Client: Which surface of the target, a DUF3617 family protein from Hyphomicrobiales, does this minibinder cover?

The target sequence: MMRRPLALLVLMAAPTLAQAAGGPLDGNYGNKEGCIYARTGDSSGADDFFLLTKEALTTSVAACEIKKIGKTHGDTTDVTFSCQAEGEDSGGDIAGKVIRTGKDAVKVTMGDGSSYGPYKRCK

The starting binder: QRRYPGVTDEDLREARAAVSEVRALRRANPRSPYPREALIALRRELYQLQIDYFSDRARERAA

Predicted complex (target, then binder):
Amino acid sequence: MMRRPLALLVLMAAPTLAQAAGGPLDGNYGNKEGCIYARTGDSSGADDFFLLTKEALTTSVAACEIKKIGKTHGDTTDVTFSCQAEGEDSGGDIAGKVIRTGKDAVKVTMGDGSSYGPYKRCK
Amino acid sequence: QRRYPGVTDEDLREARAAVSEVRALRRANPRSPYPREALIALRRELYQLQIDYFSDRARERAA
């Protein structure tokens, strides 16, 4: 079957730059609903939603901007979050960590005691 | 990902309030099927608005 030369356009993305120690934020991580959103741009609307991208961490009850991606120490990457909870237009910066817990999985911890994961890398 | 221009703080607050209101209606009327579909639709919109909002902010910082 014709494997369309369009795949060569993906080759031009030069994705080989950070395939080892680039940290977990080279991809998206989530549960089923979050990864469906990452793949399609749509979701089912379930309240069981988690998506971590290099821009944000999003759940059904909170949304956190990634303000800074800091140093990686082994399996742990320091990240500065700024979270918006219900009723707040902006929050202060919160220190967090994105921790690789397997080849294709991460968890997230934040200085306020919040914890997320582990979640698998989205396809 | 899909991107939509101009998502504001007010848009997010309204979307969250709508989800909160419909969630409360479902708690008050657990046998009603109407709020379920409305809650689903509102939650879908909220996720899209939040993700687009933060994606736009990240791009503005990078530019």

Consultant: It covers a patch of strands, including the target's Ala56, Thr58, Ala63 and Glu65, and neighbouring loops that carry the acidic Asp42, Asp47 and Glu86. The binder's second helix makes most of the contacts, while its first reaches the target's Gln84 and Glu86. Every structure and outcome here is a computer prediction, not a measurement.

Client: Relative to the starting design, is the phenylalanine 54 to leucine variant a tighter or a looser binder?

Consultant: Tighter, by prediction, so it becomes the working design. On the second helix, Leu54 rests against the target's Ala56, Ala63, Cys64 and Glu65, just as the ring does. A smaller hydrophobic side chain may sit more comfortably there. Elsewhere, the binder's Arg16 gains hydrogen bonds to the target's backbone, while its Arg23 loses a salt bridge.

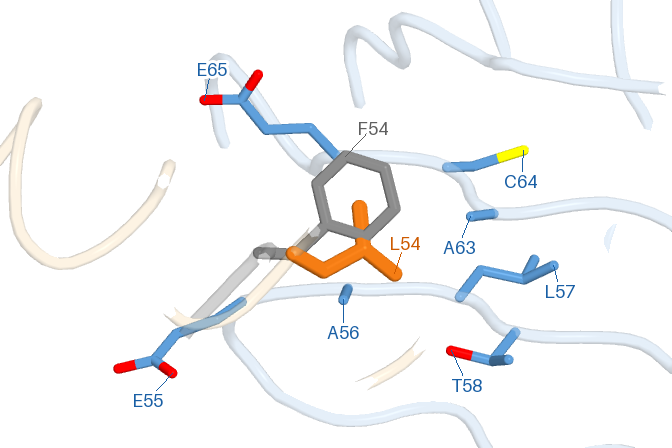
Phenylalanine 54 to leucine, with the old side chain gray, the new one orange, and target residues including Ala56, Ala63 and Glu65 blue. Here and below, any dashes link polar atoms that lie close in one sampled model; only those that persist from model to model count as bonds in the text.

Client: What do arginine 43 to isoleucine and arginine 57 to histidine together do to affinity?

Consultant: They lower predicted affinity sharply. In the working design, these second-helix arginines form salt bridges with the target's Asp47 and Glu65, respectively. The variant cannot be placed reliably on the target. Lost charge pairing is a plausible cause, but this pair cannot show each mutation's share.

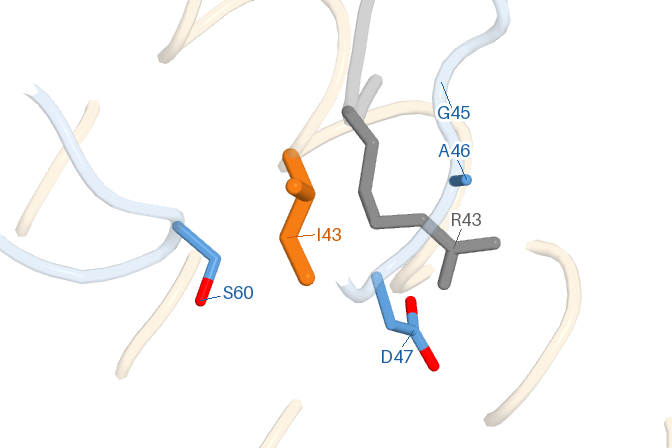
Arginine 43 to isoleucine, near the target's Gly45 and Asp47.

Client: Is binding lower or higher after isoleucine 40 to valine?

Consultant: Neither; modelled binding is essentially the same, and Ile40 stays. Either side chain only grazes the target's Ser44 and Gly45 from the second helix, so there is probably little to lose by trimming a carbon.

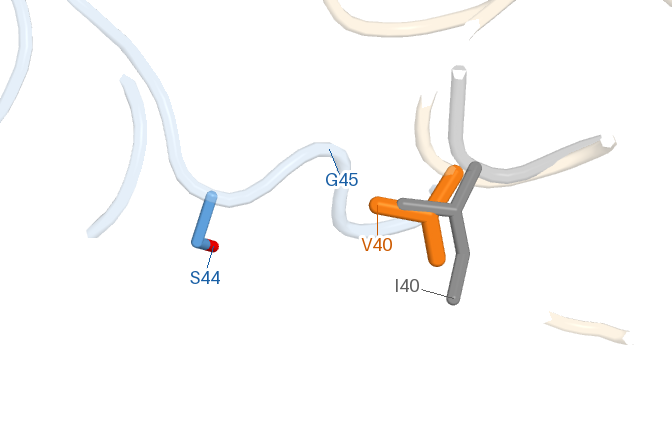
Isoleucine 40 to valine, beside the target's Ser44 and Gly45.

Client: I'm curious whether arginine 57 to histidine alone leaves the target bound more firmly.

Consultant: No, less firmly in the prediction, so Arg57 stays. Histidine is shorter and mostly uncharged, and it only brushes the target's Glu65, with no salt bridge. The setback is smaller than when position 43 changes too.

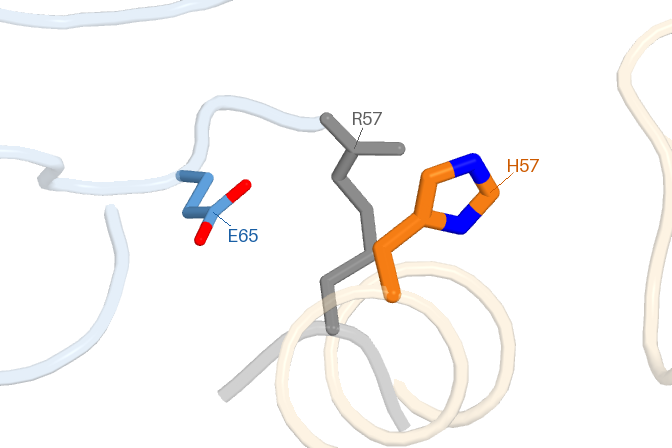
Arginine 57 to histidine, with the target's Glu65.

Client: Do glutamine 1 to methionine and arginine 44 to asparagine undermine what the working design does well?

Consultant: Yes, predicted binding suffers badly, and both are dropped. The binder's Gln1, in its opening loop, touches the target's Gly41. Its Arg44, on the second helix, lies along a target loop, pairing with Asp42 and hydrogen bonding to the Ser43 backbone. The variant has no dependable bound arrangement. Losing the arginine looks costlier, though neither mutation is isolated.

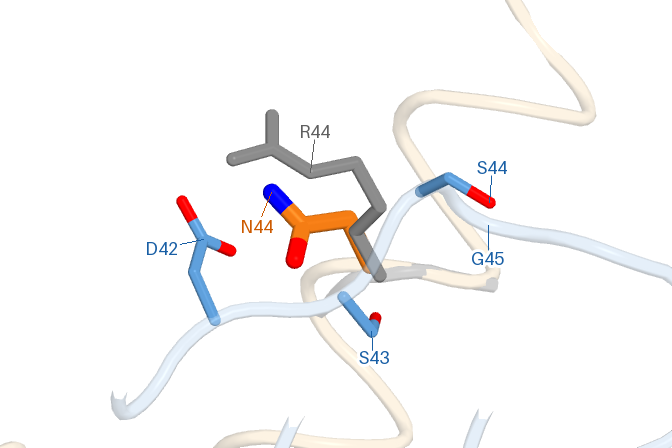
Arginine 44 to asparagine, overlaid on the earlier design's pose, with target residues Asp42 through Gly45.

Client: Is the arginine 16 to phenylalanine variant tighter or looser than the working design?

Consultant: Far tighter, as computed, and it is carried forward. On the first helix, Arg16 hydrogen bonds to the target's Val61 and Gln84. Phenylalanine gives up those bonds and settles against the target's Val61, Ala62, Ala85 and Glu86, suggesting that this largely nonpolar spot prefers a ring to a charge. The binder's Arg23 also regains its salt bridge to the target's Glu86, and its Arg13 meets the target's Asp89.

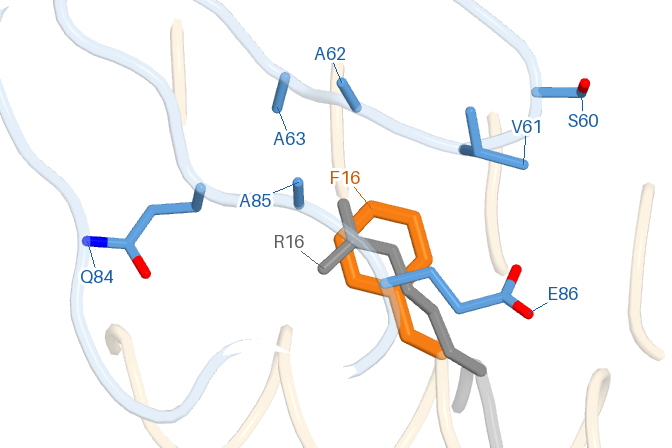
Arginine 16 to phenylalanine, among the target's Val61, Ala62, Ala85 and Glu86.

Client: What happens to affinity with phenylalanine 16 to methionine plus arginine 57 to glutamate?

Consultant: It is predicted to fall steeply, so neither is kept. No trustworthy complex emerges, leaving the new contacts unknown. Glutamate would put a negative charge near the target's Glu65, and methionine removes the ring from beside the target's Val61; either could contribute.

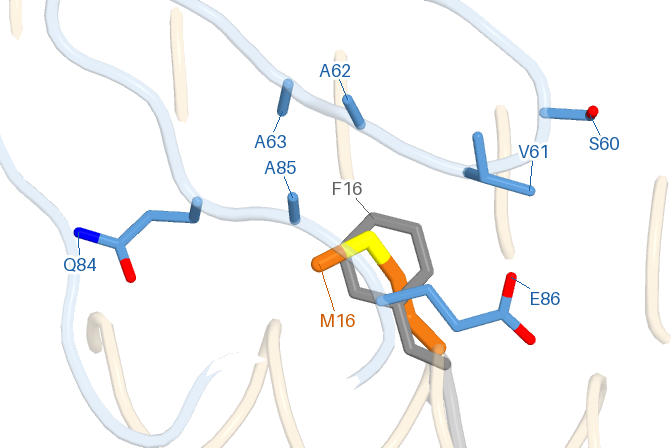
Phenylalanine 16 to methionine, near the target's Val61, Ala62 and Ala85.

Client: With Phe16 in the binder, is binding lower or higher after isoleucine 40 to valine?

Consultant: Neither; the prediction is again about level, and the working design stands. Both residues still only skim the target's Ser44 and Gly45.

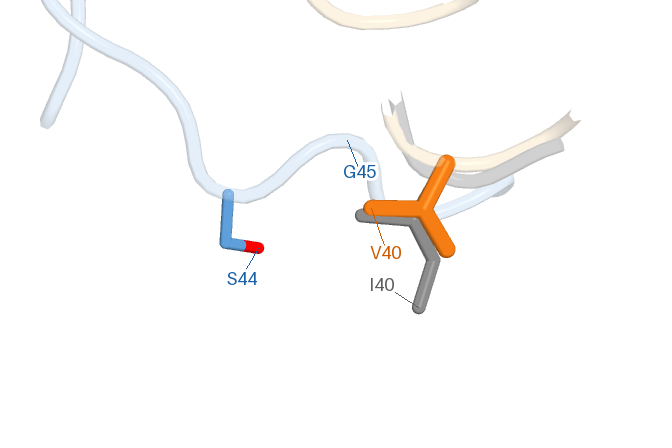
Isoleucine 40 to valine, with the target's Ser44 and Gly45.

Client: Does arginine 43 to serine leave the target held more firmly?

Consultant: No, about as firmly in the model, so it is not adopted. Serine keeps contact with the target's Gly45 but loses Asp47, while the binder's Arg23 gains a hydrogen bond to the backbone of the target's Ser60. A positive charge at position 43 appears dispensable in this design.

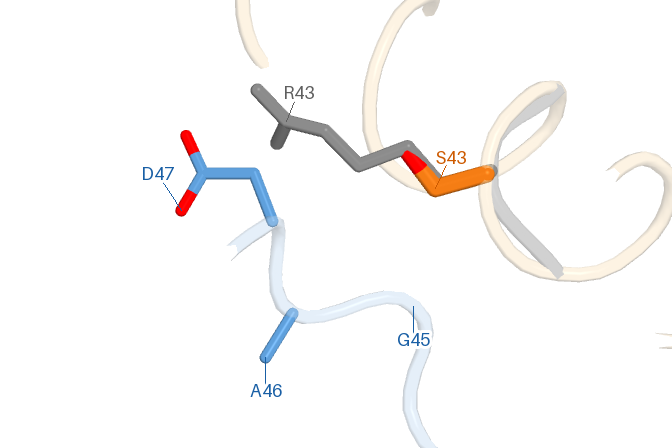
Arginine 43 to serine, beside the target's Gly45, Ala46 and Asp47.

Client: Does isoleucine 40 to tyrosine undermine the working design?

Consultant: No, it keeps pace in predicted binding, and Ile40 remains. The larger tyrosine reaches the target's Gly45 and Ala46, but the binder's Arg44 loses its salt bridge and backbone hydrogen bond to that same loop. The gains and losses may cancel.

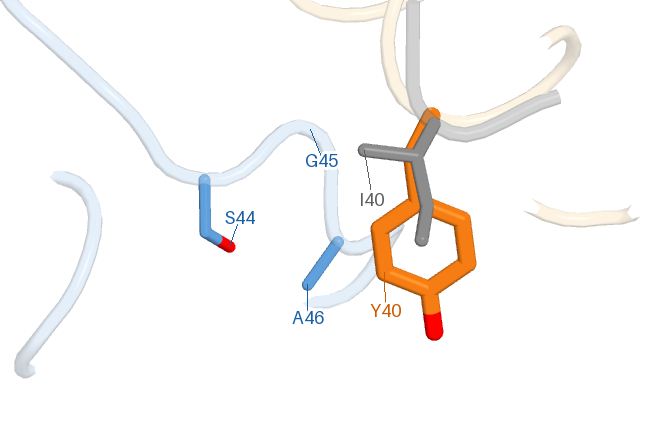
Isoleucine 40 to tyrosine, next to the target's Ser44, Gly45 and Ala46.

Client: Does arginine 23 to histidine make a tighter or a looser binder?

Consultant: Looser, the prediction says, so Arg23 stays. From the first helix, arginine forms a salt bridge with the target's Glu86, whereas histidine makes no lasting contact. It probably lacks both the reach and the charge.

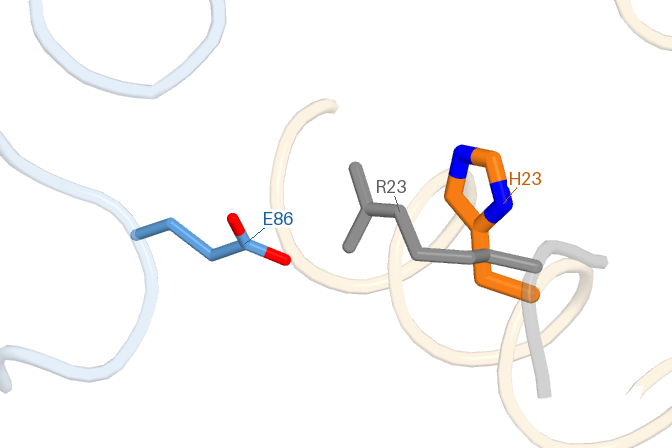
Arginine 23 to histidine, with the target's Glu86.

Client: What does phenylalanine 16 to asparagine do to affinity?

Consultant: It greatly lowers computed affinity and is set aside. Asparagine still touches the target's Glu86 but loses Val61, Ala62 and Ala85. A small polar side chain seems unable to cover that nonpolar surface. The binder's Gln50 also loses its hydrogen bond to the backbone of the target's Ala62.

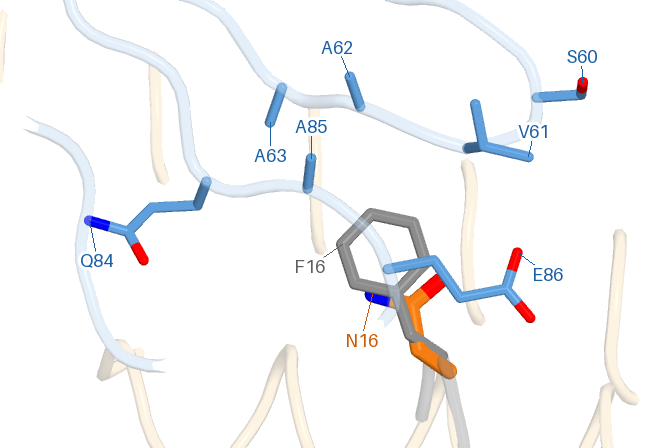
Phenylalanine 16 to asparagine, near the target's Val61, Ala62, Ala85 and Glu86.

Client: Is binding lower or higher after phenylalanine 16 to arginine with glutamine 48 to arginine?

Consultant: Much lower, as modelled, so the working design holds. Arg16 recovers its earlier hydrogen bonds, but the binder's Arg23 loses its salt bridge. On the second helix, Gln48 hydrogen bonds to the target's Tyr37, which Arg48 hardly meets. Undoing the earlier gain at position 16 could explain much of the drop, leaving the effect of Arg48 uncertain.

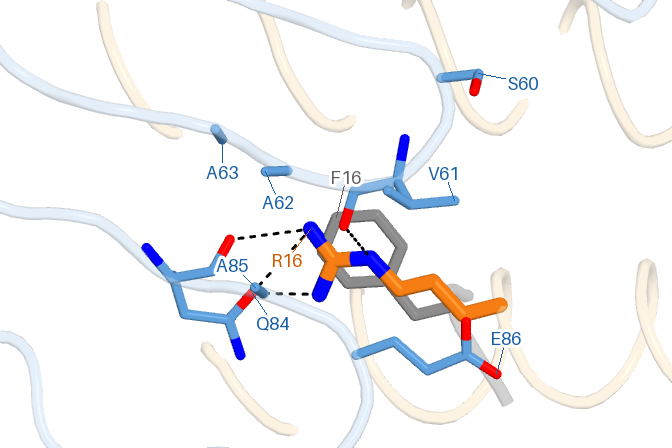
Phenylalanine 16 to arginine, beside the target's Val61, Gln84 and Glu86.

Client: I wonder whether aspartate 9 to glutamate with serine 32 to glycine leaves the target bound more firmly.

Consultant: Yes, more firmly by prediction, and both join the working design. On the first helix, Asp9 scarcely reaches the target's Gln84, while the longer Glu9 lies against it and forms a hydrogen bond. Binder position 32 is in a loop, with no consistent target contact either way. The added reach is an appealing explanation, but glycine could also help by easing the loop's geometry.

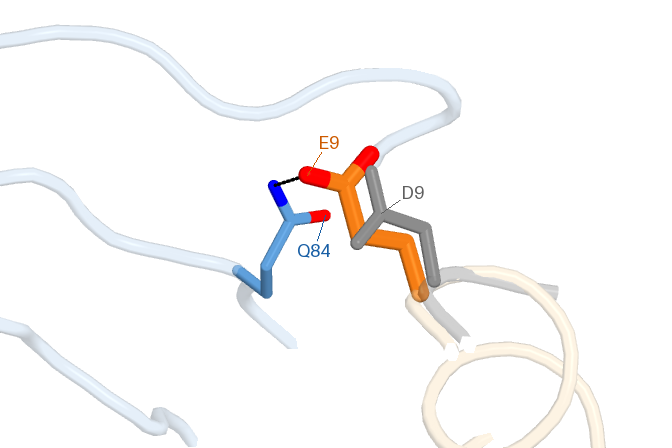
Aspartate 9 to glutamate, with the target's Gln84.

Client: Do phenylalanine 16 to isoleucine and arginine 43 to serine undermine that design?

Consultant: Yes, they weaken expected binding and are left out. Ile16 retains the target's Val61, Ala85 and Glu86 but misses Ala62. Ser43 lets go of the target's Asp47, and the binder's Arg23 loses its salt bridge. Since the serine alone is neutral in the previous working design, isoleucine's poorer coverage is the likelier cause.

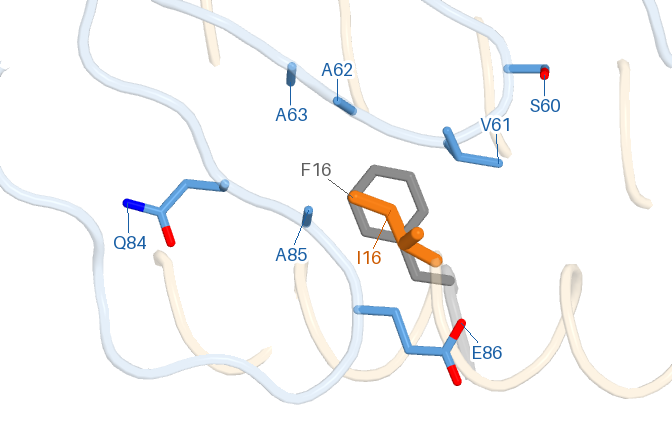
Phenylalanine 16 to isoleucine, among the target's Val61, Ala62, Ala85 and Glu86.

Client: Is a variant with leucine 12 to phenylalanine and glutamine 48 to tyrosine tighter or looser?

Consultant: Far looser in the prediction, so neither is kept. On the first helix, Phe12 keeps leucine's contact with the target's Gln84 and adds Ala63. Where Gln48 now only grazes the target's Tyr37, Tyr48 presses against Tyr37, Asp42 and Ser43. Yet the binder's Glu9, Arg13 and Arg44 all give up interactions. The bulky rings may displace useful neighbours, though the contacts don't fully explain so large a loss.

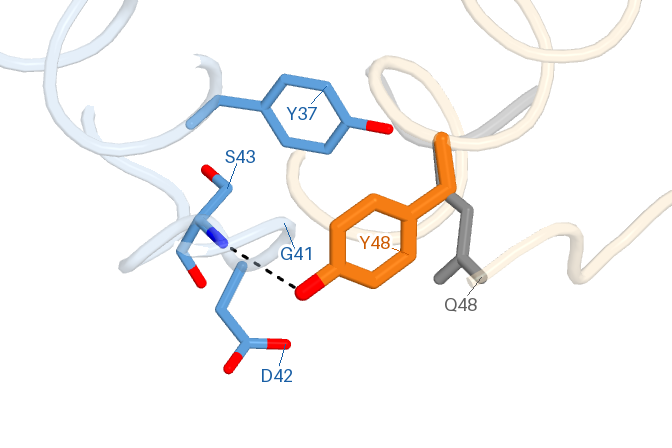
Glutamine 48 to tyrosine, near the target's Tyr37, Asp42 and Ser43.

Client: What does arginine 57 to tyrosine do to affinity?

Consultant: It lowers modelled affinity by a wide margin, and Arg57 stays. Tyrosine still leans on the target's Glu65 but cannot form the salt bridge, and the binder's Ala58 loses touch with the target's Glu55. Taken with the histidine result, this suggests that the charge matters here.

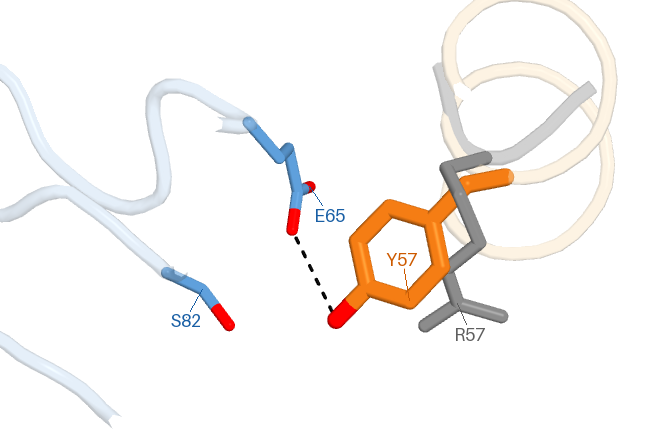
Arginine 57 to tyrosine, with the target's Glu65 and Ser82.

Client: Which design comes out best overall?

Consultant: The one combining phenylalanine 54 to leucine, arginine 16 to phenylalanine, aspartate 9 to glutamate and serine 32 to glycine. It is predicted to bind far better than the start, with a confidently modelled interface.

Its sequence: QRRYPGVTEEDLREAFAAVSEVRALRRANPRGPYPREALIALRRELYQLQIDYLSDRARERAA

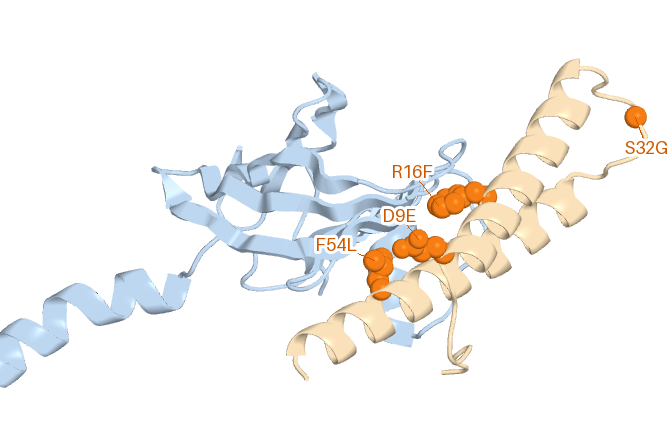
The whole final complex, with the target pale blue, the binder pale orange, and side chains that differ from the start as orange spheres.

Client: So what does this target want from a binder?

Consultant: The predictions favor well-fitted hydrophobic side chains, with arginines reaching the surrounding acids. At binder position 16, they prefer phenylalanine against the target's Val61, Ala62 and Ala85; at 54, leucine does better than phenylalanine over the target's Ala56 and Ala63. They favor arginine at 23 and 57, paired with the target's Glu86 and Glu65. Arginine at 44 and glutamate at 9 also look useful, though that evidence comes from paired mutations. The binder's Tyr47, Gln50 and Ile51 line the interface too, but their preferences are untested.

Position 40 tolerates valine or tyrosine, and 43 tolerates serine, without gain. The predictions argue against asparagine, arginine and probably isoleucine at 16, against removing the positive charge at 23 or 57, and against placing bulky rings at 12 and 48 together.